An arginine on a loop of the bacterial DNA base-flipping protein, with a charged tip for hydrogen bonding and a long aliphatic stem for packing, is the most distinctive residue of the site considered here. This protein is the target, and the binder is a nanobody (VHH). All structures and effects on binding described below are computed predictions, not measurements.

Target sequence: MDNHDSFPQRVYQIVAAIPEGYVTTYGEIAALAGSPRAARQVGGVLKRLPEGSRLPWHRVVNRQGVISLTGPDLQRQRQALLSEGVMVSGDGHIDMLRYRWRY

Starting nanobody sequence: EVQLVESGGGLVQPGGSLRLSCAASGRTSSIIIMAWYRQAPGKGRELVAGILRIGITFYADSVKGRFTISRDNAKNTLYLQMNSLRPEDTAVYYCAAIVLYPDGDNDYVPNVSTYWGQGTLVTVSS

Structure prediction before any mutation:
């Protein structure tokens, strides 16, 4: 195992592995990255991604299964998930029992 | 640039086993995920199993408990041990390598690129 990856690099690896049609949470990513209490830091890492990034950050939601963005940003993430077959309510709620990534 | 070469496919009876191999060469230090996908006739390519550089493995529900992914870092080789094979496992199996920052630039657009092998055919039939 290569343990010299930085925390952001670990986050990127985990996000890249989320399969199409599934979602996970900031907290789950933090735990997989080896820092289980760092959910807020995961959010920070993903927020710094530039618009051109093809990392599937849209597959990451909060602990309650809700898109944490608002307004037009919520709708952009929602449309990306809908296009992958993930049902998302108008206000960004997802059935985590059905769509949560299980590894 | 990464090159992937699969081997180990073949014809096997239901209930049998096969072990697939995928040798990686080139810029292997940039690989963050190695994975097996498969494509059955008339279907899209689907994820079978993957392993992250940090050691986490993941499996499609349809193969969990029957298939085991592993790697030999010294040989840059990915393996898929397939046990209890069923006719529905019949497909071309592809090795994939996902590379972070494929352009060699280390910070401005953290992006991924996927490199594919040529595929190896697995047929499960009596």
């Amino acid at each position: 195992m290569d343990n010299h990856d930085s925390f952001p690099q670990r986050v990127y690896q985990i996000v890249a592995a989320i399969p199409e049609g599934y979602v996970t949470t900031y907290g789950e990513i933090a735990a997989l990255a080896g820092s289980p209490r760092a959910a807020r830091q995961v959010g920070g890492v993903l927020k710094r991604l530039p618009e051109g990034s093809r990392l599937p950050w849209h597959r990451v939601v909060n602990r309650q299964g809700v898109i944490s963005l608002t307004g037009p940003d919520l709708q952009r993430q929602r449309q990306a998930l809908l296009s992958e077959g993930v049902m998302v309510s108008g206000d960004g709620h997802i059935d985590m029992l059905r769509y949560r990534w299980r590894y | 640039e990464v090159q992937l070469v699969e081997s180990g496919g073949g014809l096997v009876q239901p209930g049998g086993s096969l072990r697939l191999s995928c040798a990686a060469s080139g810029r292997t230090s940039s690989i963050i995920i190695m994975a097996w996908y498969r494509q059955a006739p008339g279907k899209g390519r689907e994820l079978v199993a993957g392993i992250l550089r940090i050691g986490i493995t993941f499996y499609a529900d349809s193969v969990k408990g029957r298939f085991t992914i592993s790697r030999d870092n010294a040989k840059n080789t990915l393996y898929l041990q397939m046990n209890s094979l069923r006719p529905e496992d019949t497909a071309v199996y592809y090795c994939a390598a996902i590379v972070l920052y494929p352009d060699g630039d280390n910070d401005y657009v953290p992006n991924v690129s996927t490199y594919w092998g040529q595929g190896t055919l697995v047929t499960v039939s009596s």

Residues are numbered sequentially along each chain, not by an antibody scheme. Every mutation is in the binder, and each mutant is compared with the template, the best design up to that point. The first template is the starting nanobody, which has no reliably predicted position on the target.

## Mutant 1: Arg53→His

Bearing the Arg53→His substitution in CDR2, the nanobody is predicted to bind less strongly. Histidine is shorter than arginine and mostly neutral, so lost reach or charge may be responsible, but neither design is placed firmly enough to assign contacts.

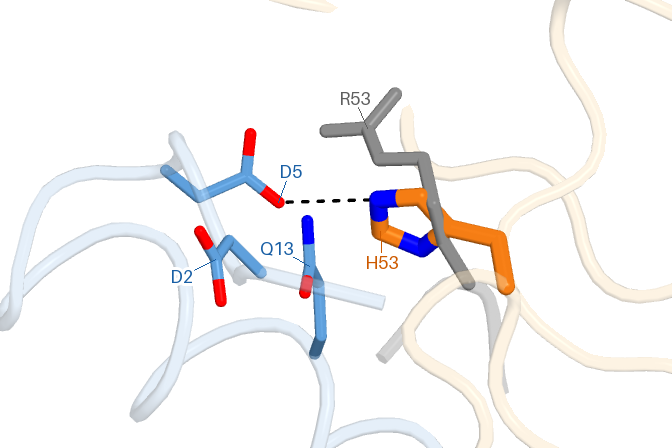
Arg53→His with target Asp2, Asp5 and Gln13, showing the old side chain in gray, the new one in orange and target residues in blue. Throughout, dashed lines are the polar contacts of just the one model drawn; the discussion ignores those that don't recur across predictions.

## Mutant 2: Leu100→Ser

Against the template, Leu100→Ser gives weaker predicted binding. A small hydroxyl-bearing side chain replaces a hydrophobic one in CDR3. The loss of nonpolar surface is a plausible cause, although the binding geometry is uncertain both before and after.

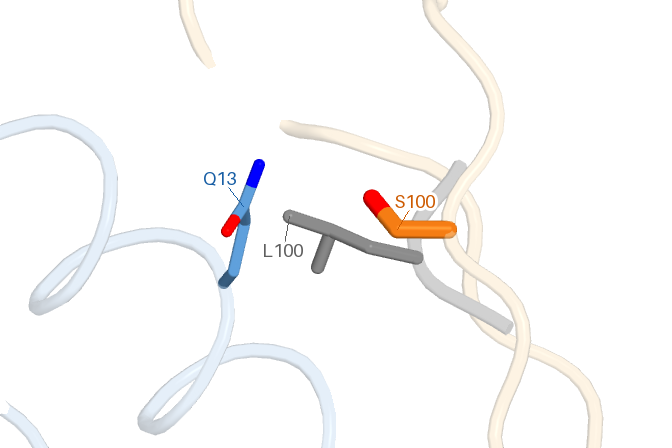
Leu100→Ser with target Gln13, the old binder superposed on the new pose.

## Mutant 3: Val112→Asp

The model indicates that Val112→Asp weakens the interface. This CDR3 position gains a carboxylate, which would be costly to bury without a partner. With no dependable structure for either complex, that explanation is conjecture.

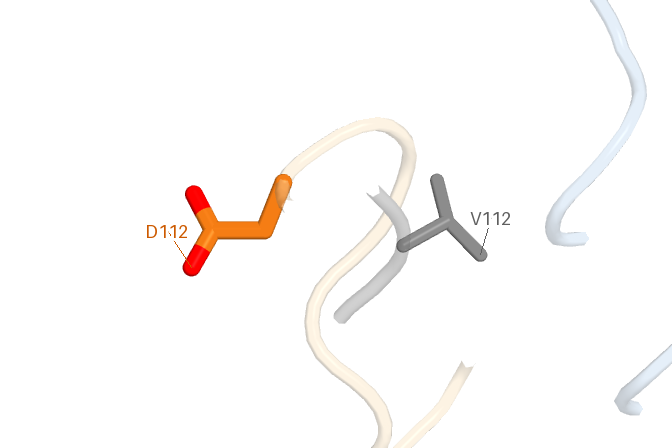
Val112→Asp, the old binder superposed on the new pose, with no target residue near enough to draw.

## Mutant 4: Leu100→Tyr and Asn111→Val

With both Leu100→Tyr and Asn111→Val in CDR3, the nanobody is expected to bind less strongly. One mutation adds an aromatic ring and the other removes a polar amide. Their effects cannot be separated, and no trustworthy contacts are available to interpret them.

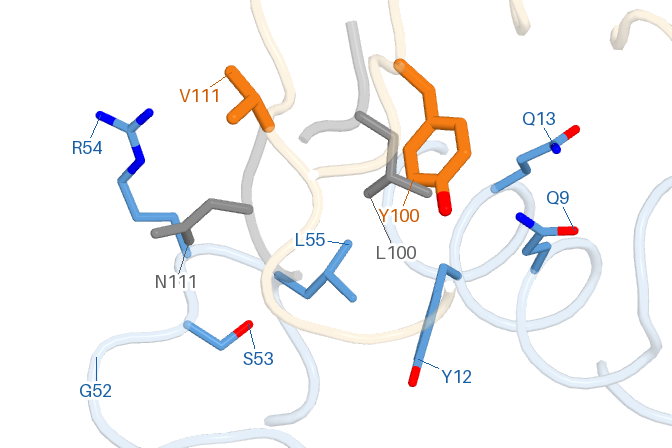
Leu100→Tyr and Asn111→Val with target Gln9, Tyr12, Gln13 and Gly52 through Leu55.

## Mutant 5: Val112→Gln

Val112→Gln is computed to be weaker than the template, again without a settled pose. Glutamine is neutral, so negative charge cannot explain both this result and that of aspartate. Together they suggest that binder position 112 disfavors polar side chains.

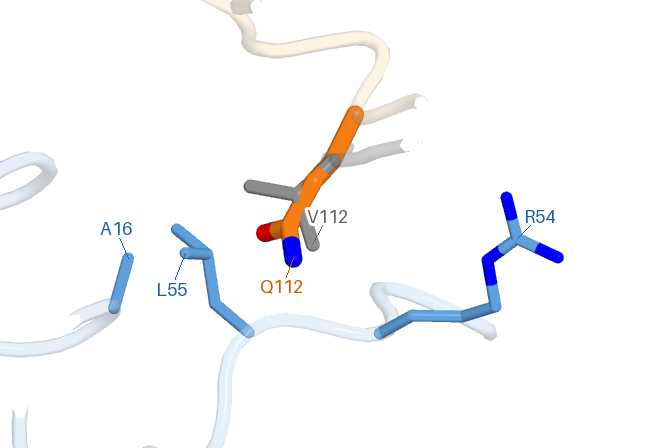
Val112→Gln with target Ala16, Arg54 and Leu55.

## Mutant 6: Ile54→Thr

According to the model, Ile54→Thr in CDR2 weakens the interface. Threonine keeps the β-branch but is smaller and more polar, which may cost hydrophobic packing. Neither complex is defined well enough to show this, and the starting nanobody remains the template.

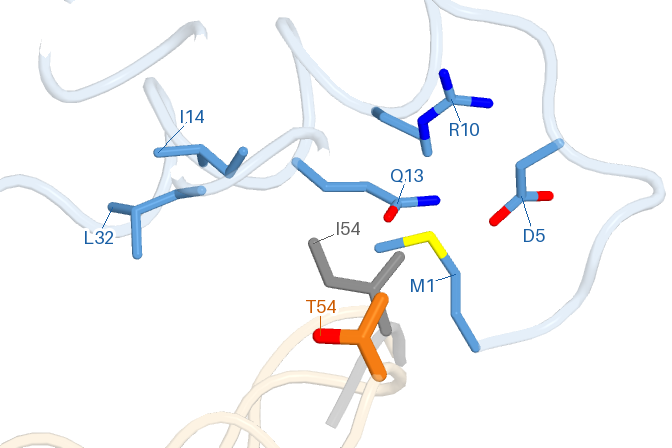
Ile54→Thr with target Asp5, Arg10, Gln13, Ile14 and Leu32.

## Mutant 7: Val112→Ile

Carrying Val112→Ile, the nanobody is predicted to bind more strongly. Where the valine design has no reliable placement, this one adopts a defined pose. Binder Ile112 rests against target Arg54, the loop arginine, and its neighbor Leu55, and forms a backbone hydrogen bond to that arginine.

The extra carbon probably improves the fit against the nonpolar parts of these residues, which would also explain the poorer showing of aspartate and glutamine. This mutant becomes the template.

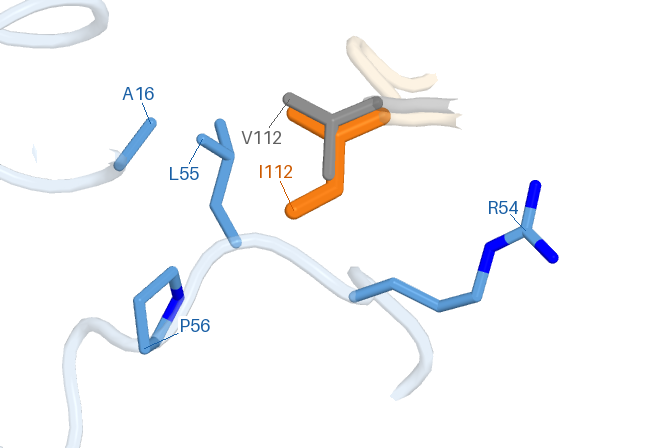
Val112→Ile with target Ala16, Arg54, Leu55 and Pro56.

## Mutant 8: Asn111→Leu

Relative to the new template, Asn111→Leu is weaker in the prediction. Binder Asn111 hydrogen-bonds to target Arg54, whereas the leucine mutant cannot be placed with confidence. Leucine is similar in size but has no polar group, so the amide appears to matter here.

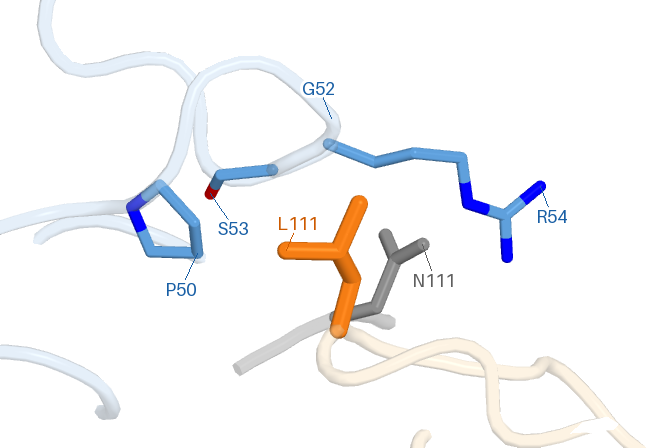
Asn111→Leu with target Pro50, Gly52, Ser53 and Arg54.

## Mutant 9: Arg53→Lys

In the model, Arg53→Lys leaves the interface about as strong as before. Binder Arg53 forms a salt bridge with target Asp5, and lysine preserves it while also lying against target Gln13. Either positive side chain seems to serve. The added contact brings no clear gain, and the template keeps arginine.

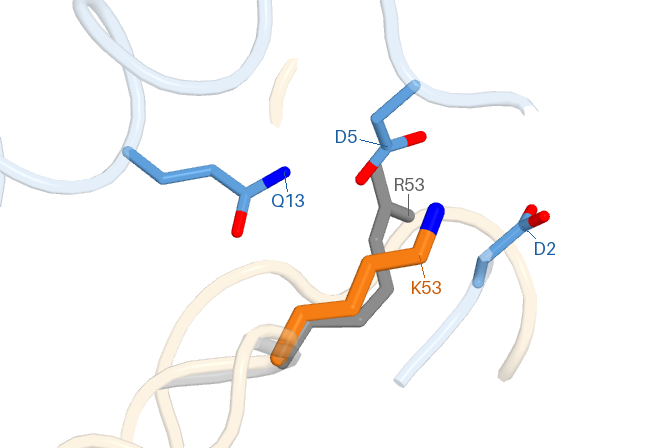
Arg53→Lys with target Asp2, Asp5 and Gln13.

## Mutant 10: Arg53→Ser

Bearing Arg53→Ser, the nanobody is expected to bind less strongly. Short, neutral serine cannot form the salt bridge to target Asp5, and the pose becomes uncertain. Taken with the histidine and lysine mutants, this points to a need for a long, positively charged side chain.

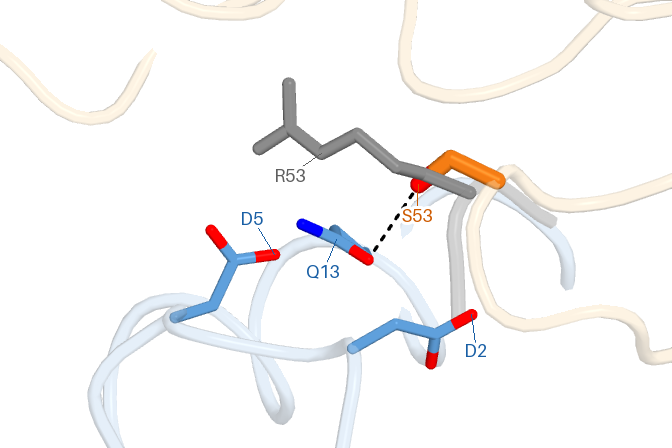
Arg53→Ser with target Asp2, Asp5 and Gln13.

## Mutant 11: Ile54→Thr

Ile54→Thr, now set against the template containing Ile112, is predicted to be far weaker. Binder Ile54 nestles against target Arg10 and Ile14 and makes a backbone hydrogen bond to target Gln13. With threonine, no dependable pose remains.

Threonine offers the same backbone groups, so the likely cause is a smaller, more polar side chain in a place suited to hydrocarbon. The mutation is unfavorable in both backgrounds.

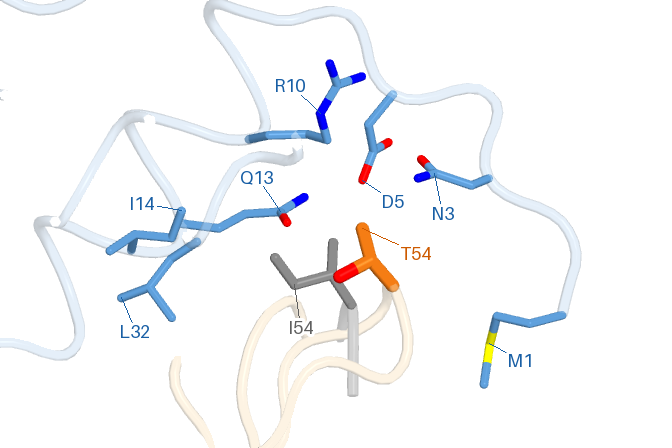
Ile54→Thr with target Asn3, Asp5, Arg10, Gln13, Ile14 and Leu32.

## Mutant 12: Ile32→Val

The model finds the interface essentially unchanged by Ile32→Val in CDR1. Both side chains sit against target Gln13, which suggests that the additional carbon of isoleucine contributes little here. The mutation is not carried forward.

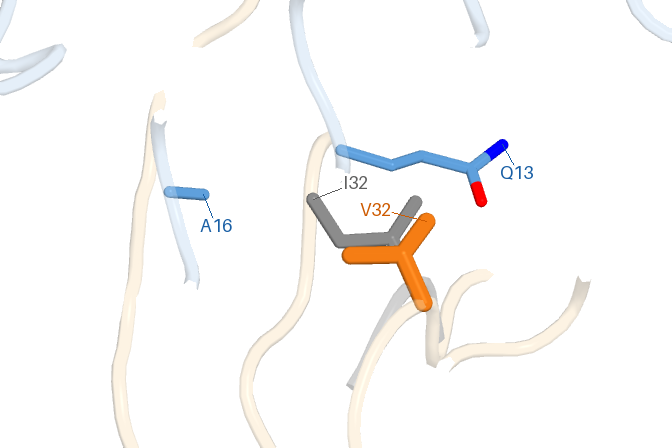
Ile32→Val with target Gln13 and Ala16.

## Mutant 13: Pro110→Leu

With Pro110→Leu in CDR3, the nanobody is computed to bind less strongly. Binder Pro110 lies against target Tyr12 and makes a backbone hydrogen bond to target Ser53, while the mutant's placement is unresolved. The proline ring may both fit the tyrosine and restrain the binder's loop in a way that flexible leucine cannot.

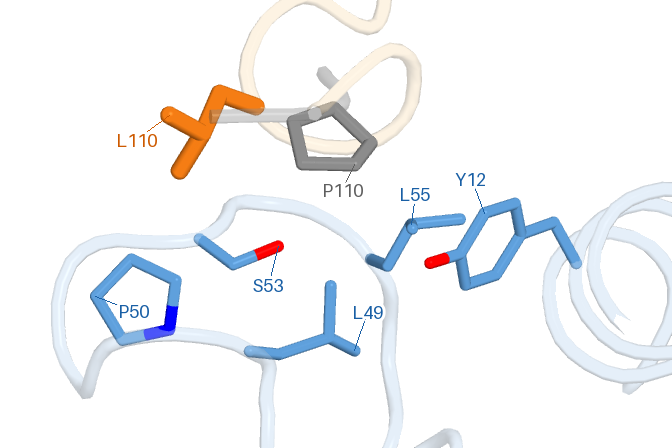
Pro110→Leu, superposed on the earlier design's pose, with target Tyr12, Leu49, Pro50, Ser53 and Leu55.

## Mutant 14: Ser113→Tyr

Ser113→Tyr and the template are roughly equivalent in predicted binding. At this CDR3 position, serine and tyrosine alike only graze target Arg54, so the ring apparently finds little to engage. The backbone hydrogen bond from binder Ile112 to that arginine disappears without an evident net penalty. The template retains serine.

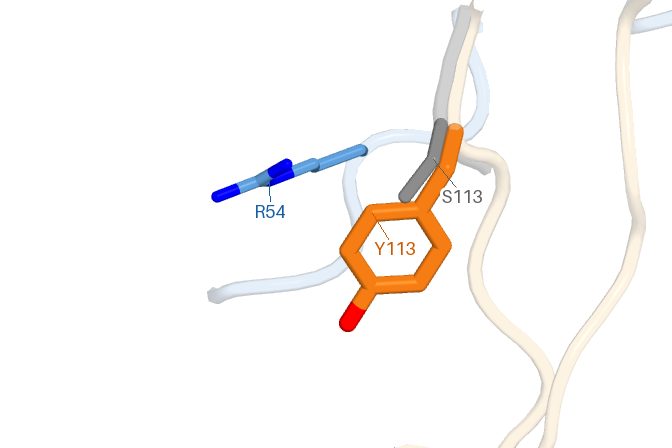
Ser113→Tyr with target Arg54.

## Mutant 15: Ile33→Val and Thr57→Leu

The model indicates that Ile33→Val and Thr57→Leu together strengthen the interface greatly. In CDR1, Ile33 presses against target Ala16 and Ala17, whereas Val33 only brushes these residues and target Gln13. In CDR2, Thr57 and Leu57 each make marginal contact with target Tyr103. Elsewhere, binder Ile98 gains packing against target Ala16, and binder Lys64 loses a hydrogen bond to the backbone of target Arg102.

The binder may settle differently against the target helix, but these contacts do not readily explain so large a gain. Neither mutation is tested alone, so neither can be credited. Both enter the template.

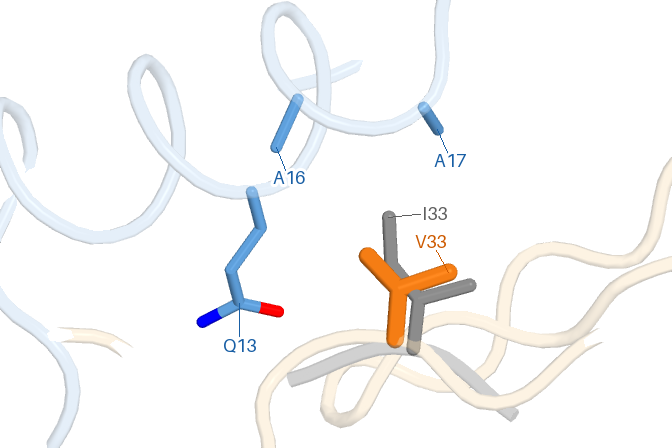
Ile33→Val with target Gln13, Ala16 and Ala17.

## Mutant 16: Val109→Ala

Compared with this template, Val109→Ala in CDR3 gives stronger predicted binding. Valine and alanine both contact target Pro50, so the contacts leave the difference unexplained. An unbranched methyl group may simply fit more easily beside the proline ring. The mutation is carried forward.

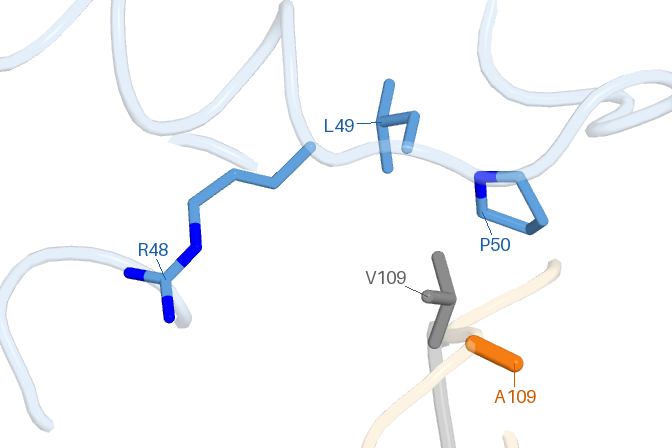
Val109→Ala with target Arg48, Leu49 and Pro50.

## Mutant 17: Ile112→Trp

In the model, Ile112→Trp weakens the interface severely. Binder Ile112 fits against target Arg54 and Leu55 and hydrogen-bonds to the arginine through its backbone, but the tryptophan mutant has no well-defined pose. The indole is probably too bulky. Across the residues tried here, both nonpolar character and moderate size seem necessary, and isoleucine stays.

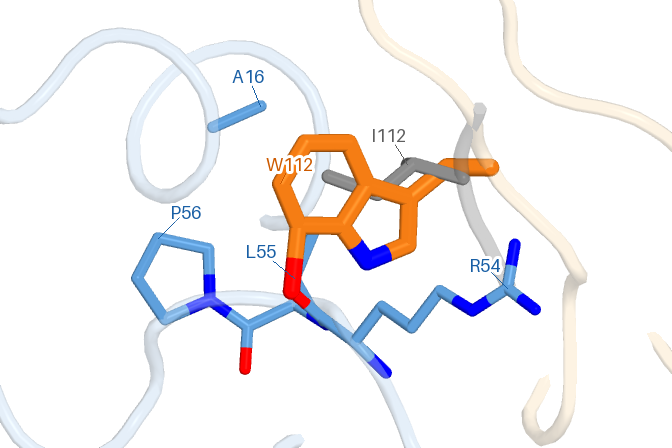
Ile112→Trp with target Ala16, Arg54, Leu55 and Pro56.

## The final design and the target's preferences

The best design is mutant 16, which combines Ile33→Val, Thr57→Leu, Val109→Ala and Val112→Ile. Its predicted binding is far stronger than that of the starting nanobody, and its interface is modelled with confidence.

Final sequence: EVQLVESGGGLVQPGGSLRLSCAASGRTSSIIVMAWYRQAPGKGRELVAGILRIGILFYADSVKGRFTISRDNAKNTLYLQMNSLRPEDTAVYYCAAIVLYPDGDNDYAPNISTYWGQGTLVTVSS

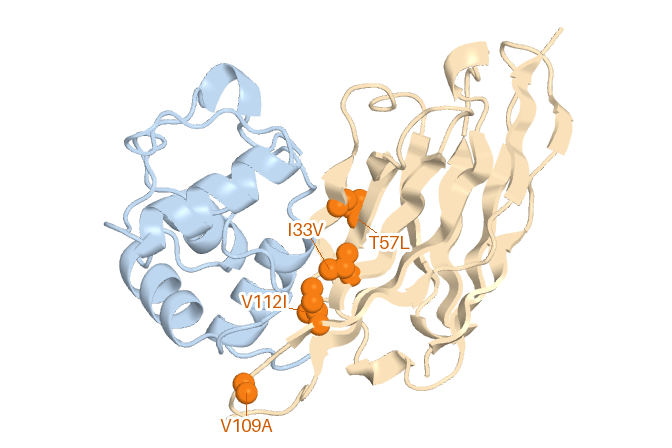
The final complex, with the target in pale blue, the binder in pale orange and the side chains that differ from the start as orange spheres.

The predictions favor a CDR3 that fits closely around target Arg54 and its loop. In the final complex, binder Tyr101, Asn111, Ile112 and Ser113 all hydrogen-bond to this residue, through side chain or backbone. Binder position 112 does best with a medium-sized aliphatic side chain, and position 111 prefers its polar amide to leucine. Proline is favored at 110, against target Tyr12 and Leu49, and small alanine at 109, against target Pro50. Binder Leu100 also meets target Tyr12, and neither mutant that replaces it fares well.

In CDR2, the predictions favor arginine or lysine at position 53, opposite target Asp5, and hydrophobic isoleucine at 54, which in the final complex lies against target Asp5, Arg10 and Gln13. Binder Val33 and Leu57 are supported only as a pair. Binder Leu47, Leu52, Ile56, Phe58 and Ile98 add nonpolar packing, and binder Asp103 hydrogen-bonds to target Gln9, although none of these is tested by mutation. Binder positions 32 and 113 tolerate the alternatives tried.

On these predictions, the changes to avoid in the binder are loss of positive charge at 53, a small polar side chain at 54 or 100, leucine at 110 or 111, and a polar or very bulky residue at 112.